# Nanobody variants against a pyridoxamine 5'-phosphate oxidase domain

The surface this nanobody covers combines hydrophobic side chains from helices and a strand with loops rich in charged residues. It belongs to a pyridoxamine 5'-phosphate oxidase N-terminal domain-containing protein from Actinomycetes.

Target sequence: MLAEDVRVLAAGRTLGIFTTLMPGGQPQTSAVWPHADERHILVGTNDSRQKYRNVARDPRVNILLLDPDNSRRYIEVRGRVVQVVRGEEALALARTTFTKWTGSPQVRQAEGERVLLRVRAEHIHRKE

Starting nanobody: QVQLVESGGALVQPGGSLRLSCAASGFSVRVYEMSWYRQAPGKEREWVAAIFPSNSYTSYEDSVKGRFTISRDDARNTVYLQMNSLKPEDTAVYYCARGTISESGVTMYWGQGTQVTVSS

The two are predicted to dock like this:
Amino acid sequence: MLAEDVRVLAAGRTLGIFTTLMPGGQPQTSAVWPHADERHILVGTNDSRQKYRNVARDPRVNILLLDPDNSRRYIEVRGRVVQVVRGEEALALARTTFTKWTGSPQVRQAEGERVLLRVRAEHIHRKE
Amino acid sequence: QVQLVESGGALVQPGGSLRLSCAASGFSVRVYEMSWYRQAPGKEREWVAAIFPSNSYTSYEDSVKGRFTISRDDARNTVYLQMNSLKPEDTAVYYCARGTISESGVTMYWGQGTQVTVSS
Repeated sequence: MLAEDVRVLAAGRTLGIFTTLMPGGQPQTSAVWPHADERHILVGTNDSRQKYRNVARDPRVNILLLDPDNSRRYIEVRGRVVQVVRGEEALALARTTFTKWTGSPQVRQAEGERVLLRVRAEHIHRKE
Repeated sequence: QVQLVESGGALVQPGGSLRLSCAASGFSVRVYEMSWYRQAPGKEREWVAAIFPSNSYTSYEDSVKGRFTISRDDARNTVYLQMNSLKPEDTAVYYCARGTISESGVTMYWGQGTQVTVSS
């Protein structure tokens, strides 16, 4: 089970700083709109994006969850992508995150197919 | 065991106000995205408002912004929809919802709905 404070923060309107590994090991960092279920942090993206290609090759990731109400508080999650999901679950994630961030469940389609990345937390660091 | 029970729907005149309630059991409303939807006769169910975990960011469909307010009371495990300046086009059955994305798929939990009728 994912710790409740991590789950609540990820499922809120929280900016995630998501790091994946390029070929050769160079970190690549991007901003994401995270979510969570009972066991995993969820990250939505398109399969045309570099972060997707990175995790398809090497599942190791970091995500920093920034507390939107306290700029000194964050949760760092070190983990790995354990599942890539397509179809209705990926679209549901997109609708939820777009509602949270844009005020509309309408998902603007970009090139590629929406995917949902399930991230297993292996180490959690809390800064308060 | 997840249950959502809506109440507070009524017949009101244009310009009136109502407060809908959604009593939840089987889970804590504090930790899930909670939403209101509505369905007018002959139309598809449409999203109206959502409230999110982590201190209460709210989001609204454009036609209700400034008139409707979603809120929650964590101690009573209840979500509310305050509806002001009601119009005939707000006439619908209103549903409380919790969407869940899990390893077993996407599940929408719905209440039974409560009827709001705006008519003179």

Numbering runs sequentially along each chain, and all substitutions are in the binder. Each variant is compared with the parent, the best design so far. Structures and binding effects are model predictions, so experiments might show otherwise.

## Phe52→Leu/Ile101→Arg

Problem: Phe52 in CDR2 rests against target Thr99 and Lys100, and Ile101 in CDR3 against target Leu42, Ala92 and Leu93. Will leucine and arginine, respectively, let the binder engage more strongly?

Solution: No, it is predicted to engage less strongly, with no reliable pose. Arginine's charge may suit that hydrophobic patch poorly.

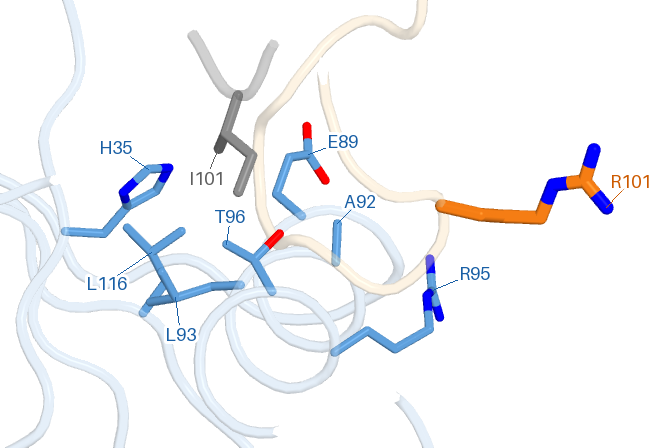
Ile101→Arg overlaid on the parent's pose near target Ala92 and Leu93, with the old side chain gray, the new orange and target residues blue. Each close-up shows one of several predicted models, with close polar atoms joined by dashes; the text goes by what most predictions agree on, which may be fewer bonds.

## Phe52→Ala/Thr100→Asn

Problem: Phe52 touches target Thr99 and Lys100, while Thr100 in CDR3 has no steady partner. Weaker or stronger: the binder with alanine and asparagine here?

Solution: Weaker in the prediction, and its placement is uncertain. Losing the ring may leave a gap.

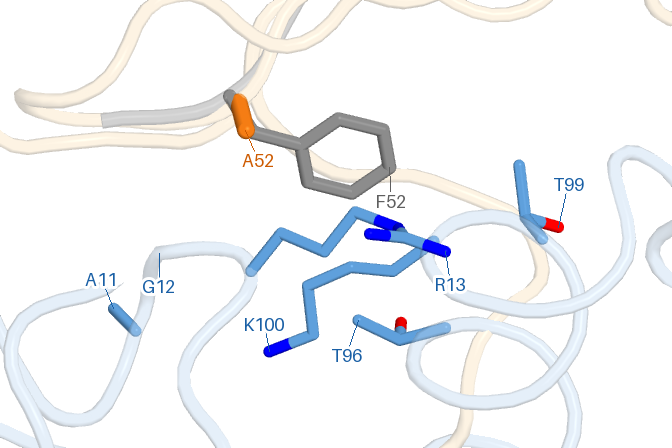
Phe52→Ala overlaid on the parent's pose near target Thr99 and Lys100.

## Val31→Tyr/Val106→Leu

Problem: Val31 in CDR1 meets target Val8, and Val106 in CDR3 meets target Glu88, Glu89 and Ala92. Would one anticipate poorer binding with tyrosine and leucine?

Solution: Yes, weaker binding is predicted. Either replacement might crowd its neighbors, though no dependable pose shows this.

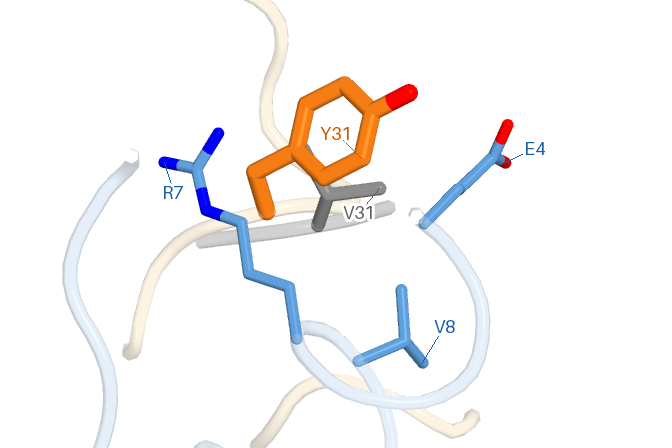
Val31→Tyr beside target Glu4, Arg7 and Val8.

## Pro53→Asn/Ile101→Val

Problem: Pro53 in CDR2 lies against target Ala11, and Ile101 covers the patch around target Leu42. Will asparagine and valine tighten the binder's hold?

Solution: No, a looser hold is predicted, without a clear pose. Lost proline rigidity or valine's shorter reach could be responsible.

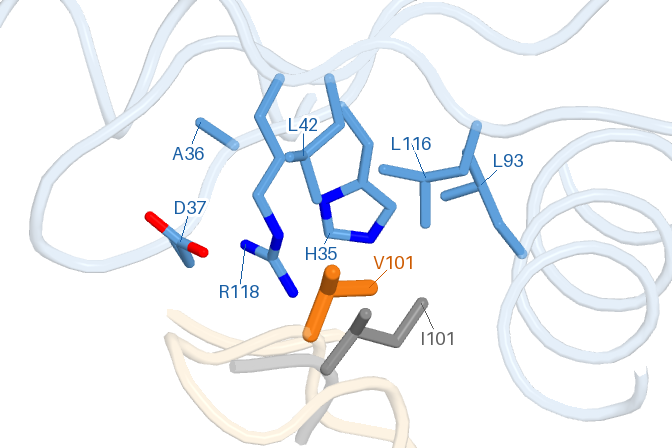
Ile101→Val near target Leu42 and Leu93.

## Arg30→Asp/Phe52→Ile

Problem: Arg30 in CDR1 forms a salt bridge with target Glu4, and Phe52 contacts target Thr99 and Lys100. Weaker or stronger with aspartate and isoleucine?

Solution: Weaker, the model predicts, leaving the pose unresolved. Aspartate may repel target Glu4, and isoleucine may replace a flat ring poorly.

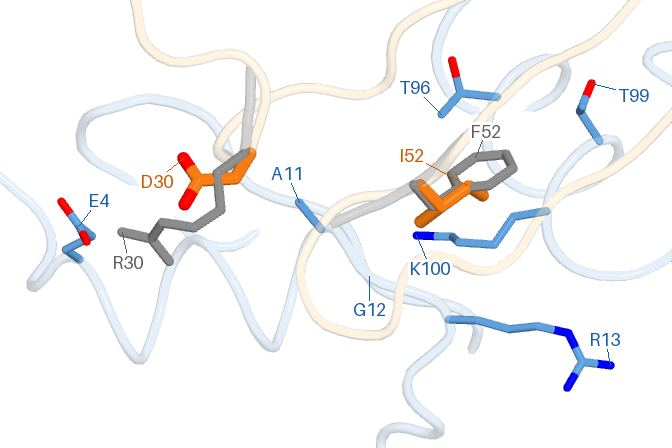
Arg30→Asp/Phe52→Ile overlaid on the parent's pose near target Glu4 and Lys100.

## Ile101→Phe/Glu103→Asp

Problem: Ile101 occupies the hydrophobic patch, while Glu103 in CDR3 pairs with target Arg39 and hydrogen-bonds to target His40. Would one expect this variant to bind less well?

Solution: Yes, weaker binding is expected. With no trustworthy pose, contacts cannot say which substitution is responsible.

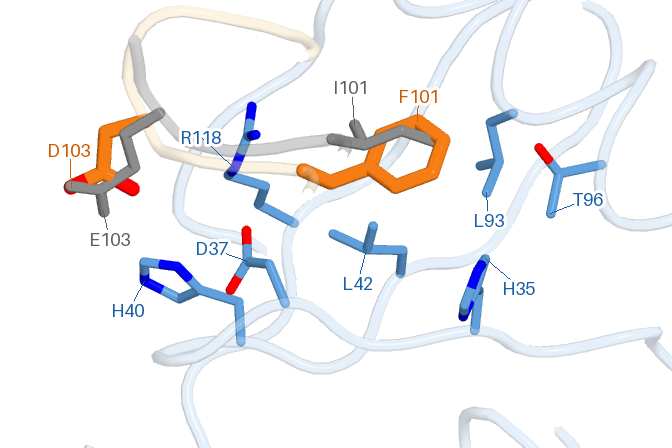
Ile101→Phe/Glu103→Asp near target His40, Leu42 and Arg118.

## Glu33→Arg/Ser102→Val

Problem: Glu33 in CDR1 grazes target Thr96, and the backbone of Ser102 in CDR3 hydrogen-bonds to target Arg118. Will arginine and valine strengthen engagement?

Solution: No, predicted engagement weakens and the pose is uncertain. Charge reversal or valine's branching may disturb the loops.

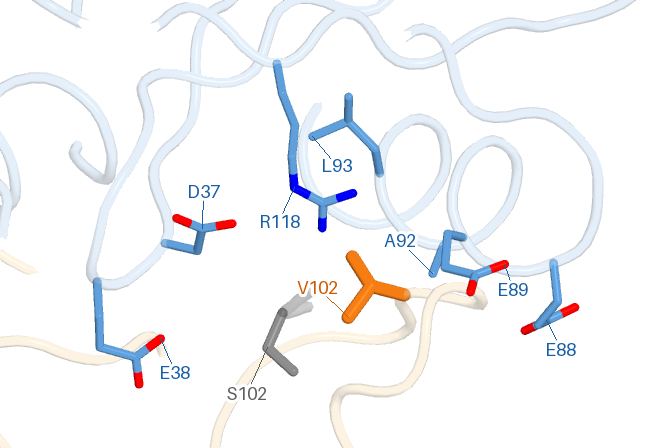
Ser102→Val overlaid on the parent's pose near target Asp37 and Arg118.

## Ser54→Gly/Ile101→Phe

Problem: Ser54 in CDR2 brushes target Val8, Leu9 and Gly12, while Ile101 sits on target Leu42, Ala92 and Leu93. Weaker or stronger with glycine and phenylalanine?

Solution: Stronger by prediction, making this the parent. Phe101 keeps isoleucine's contacts and adds target His35, Glu89 and Thr96, while Gly54 just skims target Val8. The ring probably fills the patch better, although it loses ground alongside Asp103 and glycine may contribute.

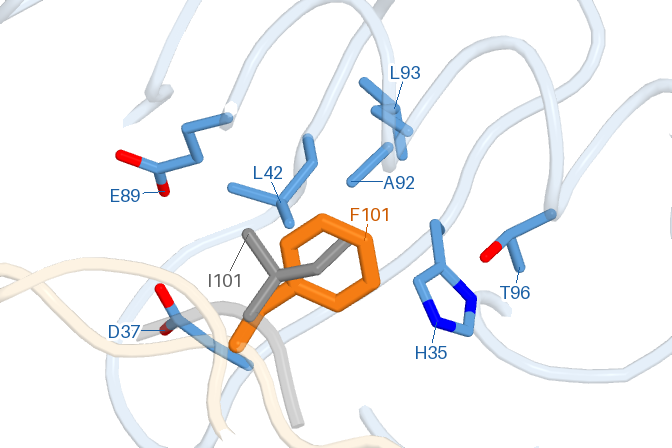
Ile101→Phe among target His35, Leu42, Leu93 and Thr96.

## Ser102→Thr/Glu103→Asp

Problem: Ser102 bonds through its backbone to target Arg118, and Glu103 engages target Arg39 and His40. Would one anticipate poorer binding with threonine and aspartate?

Solution: No, comparable binding is predicted, and the parent stays. The backbone bond and the salt bridge to target Arg39 survive, but Asp103 nears the like-charged target Asp37. Phe101 gains contact with that residue, perhaps offsetting Val106's loss of target Glu89 and Ala92.

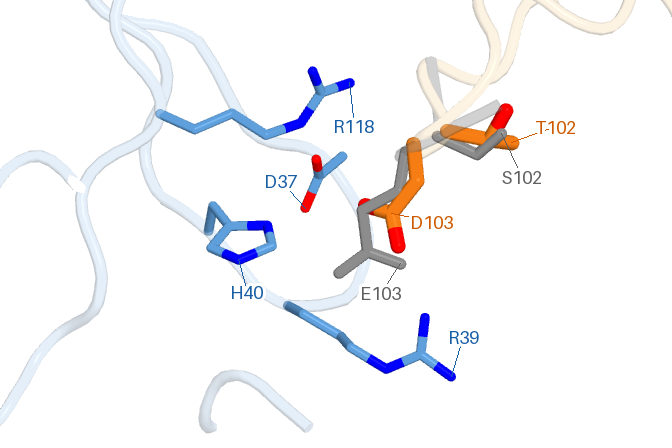
Ser102→Thr/Glu103→Asp near target Asp37, Arg39 and Arg118.

## Tyr32→Arg/Phe52→Leu

Problem: Tyr32 in CDR1 hydrogen-bonds to target Glu38, and Phe52 leans on target Thr99 and Lys100. Will arginine and leucine let the binder engage more strongly?

Solution: No, far less strongly in the model, which finds no reliable pose. One or both rings likely support the interface.

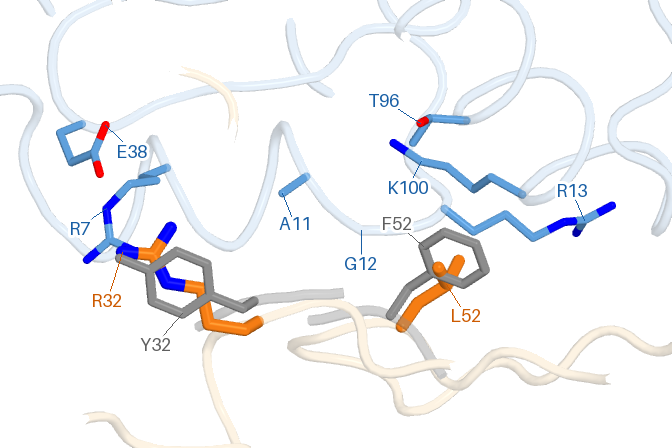
Tyr32→Arg/Phe52→Leu near target Glu38 and Lys100.

## Glu103→Asp

Problem: Glu103 forms a salt bridge with target Arg39 and touches target His40. Weaker or stronger with aspartate alone?

Solution: Weaker, as computed. Asp103 pairs with target Arg118 instead. Glutamate's extra methylene apparently helps it reach both original partners, though aspartate is tolerated beside Thr102.

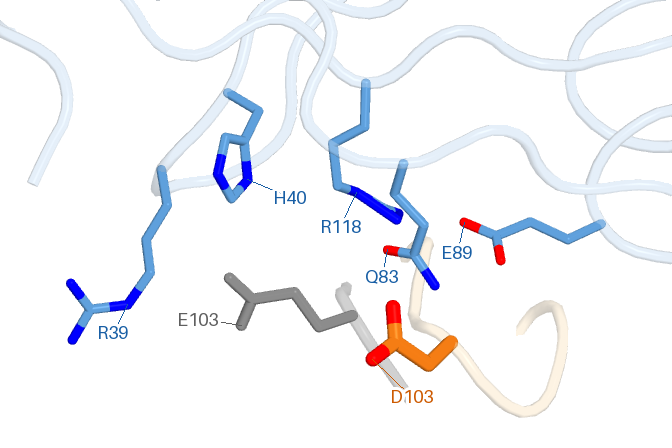
Glu103→Asp near target Arg39, His40 and Arg118.

## Ala50→Asp/Pro53→Ala

Problem: In CDR2, Ala50 lightly contacts target Thr99, and Pro53 rests on target Val8 and Ala11. Is the variant with aspartate and alanine expected to bind less well than the parent?

Solution: Yes, much weaker binding is predicted, with no settled pose. A buried charge or a loosened loop could explain it.

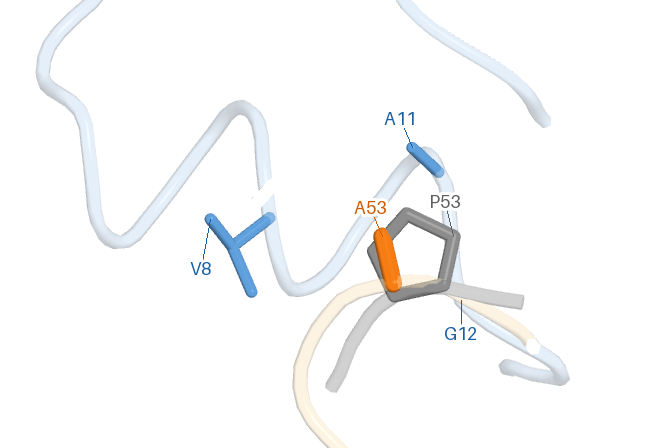
Pro53→Ala beside target Val8, Ala11 and Gly12.

## Tyr32→Asp/Phe52→Val

Problem: Tyr32 bonds to target Glu38, and Phe52 meets target Thr99 and Lys100. Will aspartate and valine strengthen the interaction?

Solution: No, it is predicted to be far weaker, and the pose is doubtful. Aspartate may repel target Glu38, while valine offers less packing surface.

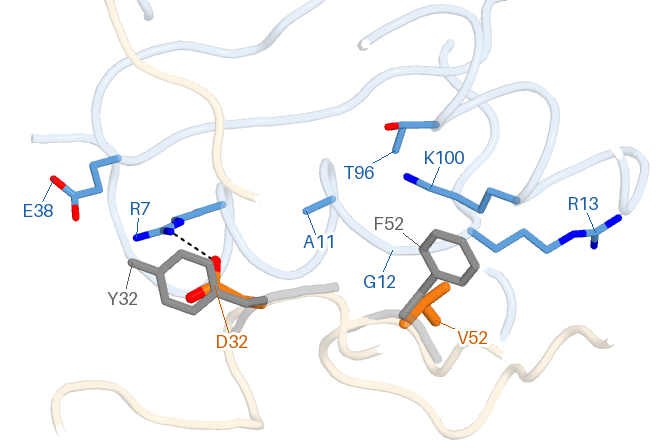
Tyr32→Asp/Phe52→Val near target Glu38 and Lys100.

## Arg30→Leu

Problem: Arg30 pairs with target Glu4. Weaker or stronger: the binder with leucine here?

Solution: Neither, by prediction, so the parent stays. Leu30 finds no steady partner, and packing elsewhere on target Glu4, Asp69 and Glu89 lapses. The salt bridge seems dispensable, perhaps because water competes for its charges.

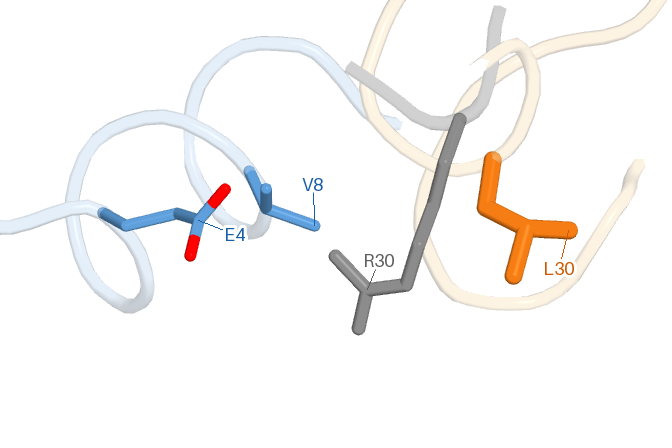
Arg30→Leu near target Glu4 and Val8.

## Gly54→His/Tyr57→Glu

Problem: In CDR2, Gly54 skims target Val8, and Tyr57 lies against target Arg13. Would one anticipate poorer binding with histidine and glutamate?

Solution: Yes, weaker binding is predicted despite new contacts. His54 touches target Leu9 and Pro68 and hydrogen-bonds to target Asp67. Glu57 forms a salt bridge with target Arg13 but approaches target Asp69. That repulsion, with packing lost by binder Val31, Trp47 and Phe52, may outweigh the gains.

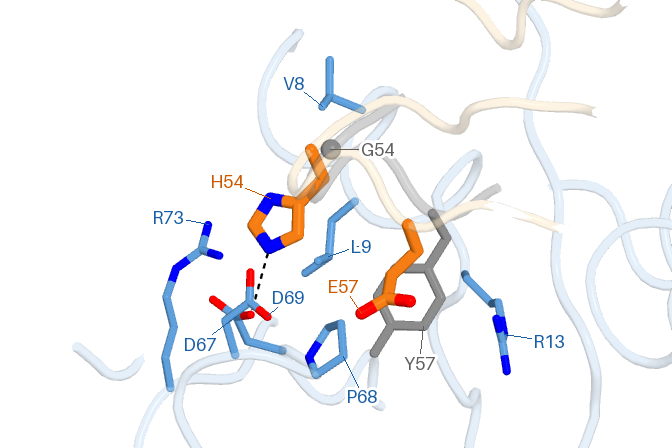
Gly54→His/Tyr57→Glu near target Arg13, Asp67 and Asp69.

## Ser59→Val/Gly99→Lys

Problem: Ser59 in CDR2 touches target Thr99 and hydrogen-bonds to its backbone, while Gly99 in CDR3 lacks a steady contact. Will valine and lysine tighten the binder's hold?

Solution: Yes, a tighter hold is predicted, and both carry forward. Val59 keeps the packing without the bond, Lys99 hydrogen-bonds to target Thr96, and Glu103 reaches target Arg118, though Phe52 and Phe101 lose some packing. Lysine's bond may help, but neither substitution is tested alone.

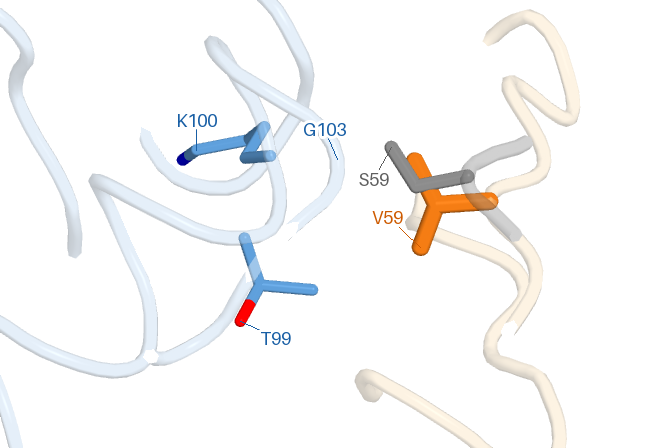
Ser59→Val beside target Thr99, Lys100 and Gly103.

## Val31→Leu

Problem: Val31 touches target Glu4 and Val8. Weaker or stronger with leucine?

Solution: Stronger in the model, so this becomes the parent. Leu31 keeps target Glu4, leaves target Val8 and hydrogen-bonds through its backbone to target Arg7. Glu33 gains a hydrogen bond to target Thr96, and Phe101 regains target Glu89, suggesting that the loops seat better.

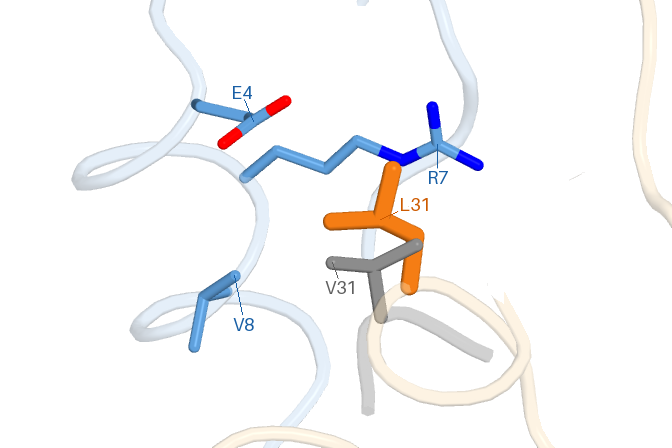
Val31→Leu beside target Glu4, Arg7 and Val8.

## Arg30→Tyr/Tyr32→Met

Problem: Arg30 pairs with target Glu4, and Tyr32 hydrogen-bonds to target Arg7 and Glu38. Would one expect poorer binding with tyrosine and methionine?

Solution: Yes, far weaker binding is expected. Tyr30 rests on target Val8, but Met32 only grazes target Arg7, Leu31 loses its backbone bond, and Phe101 leaves target Glu89. Since position 30 tolerates leucine, losing Tyr32's hydrogen bonds is the likelier cause.

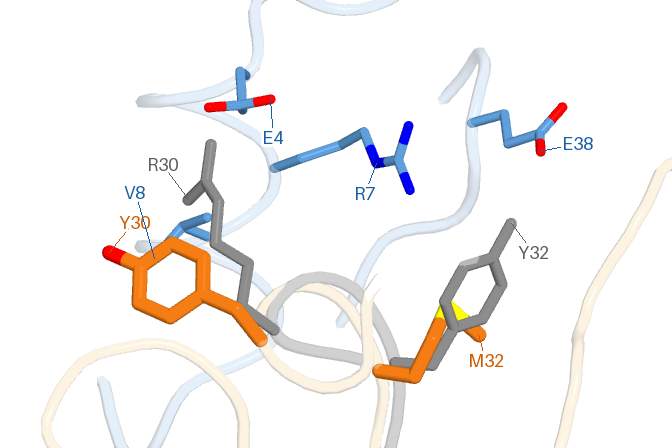
Arg30→Tyr/Tyr32→Met near target Glu4, Arg7 and Glu38.

## What this target wants from a binder

The best design carries Val31→Leu/Ser54→Gly/Ser59→Val/Gly99→Lys/Ile101→Phe. It is predicted to bind far better than the start, with a confidently modelled interface.

Final sequence: QVQLVESGGALVQPGGSLRLSCAASGFSVRLYEMSWYRQAPGKEREWVAAIFPGNSYTVYEDSVKGRFTISRDDARNTVYLQMNSLKPEDTAVYYCARKTFSESGVTMYWGQGTQVTVSS

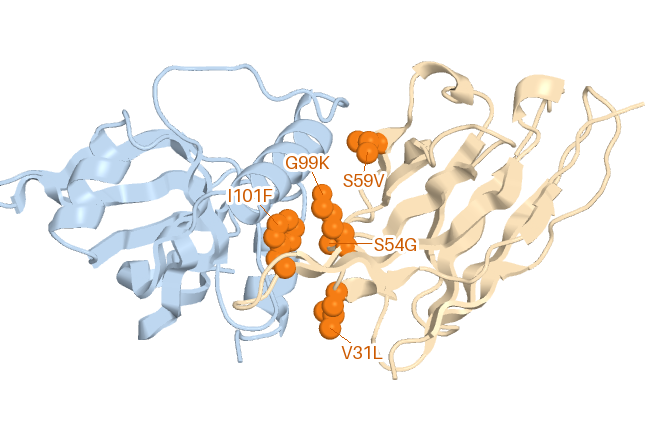
The final complex, with the target pale blue, the binder pale orange and side chains that differ from the start as orange spheres.

In CDR3, the predictions favor a large hydrophobic ring at 101 against target Leu42, Ala92 and Leu93, and glutamate at 103 to reach target Arg39. In CDR1, they favor leucine at 31 and a tyrosine at 32 that bonds to target Arg7 and Glu38, while position 30 can do without its charge.

In CDR2, they favor keeping Phe52 against target Lys100 and Pro53 against target Val8 and Ala11, though neither is changed alone. Likewise, Gly54 and Phe101 are supported only as a pair, as are Val59 and Lys99, which meet target Thr99 and Thr96.

The predictions argue against charge in the hydrophobic patch, smaller aliphatic residues at 52 and new acids beside the target's own acids. Extra contacts alone do not ensure better predicted binding.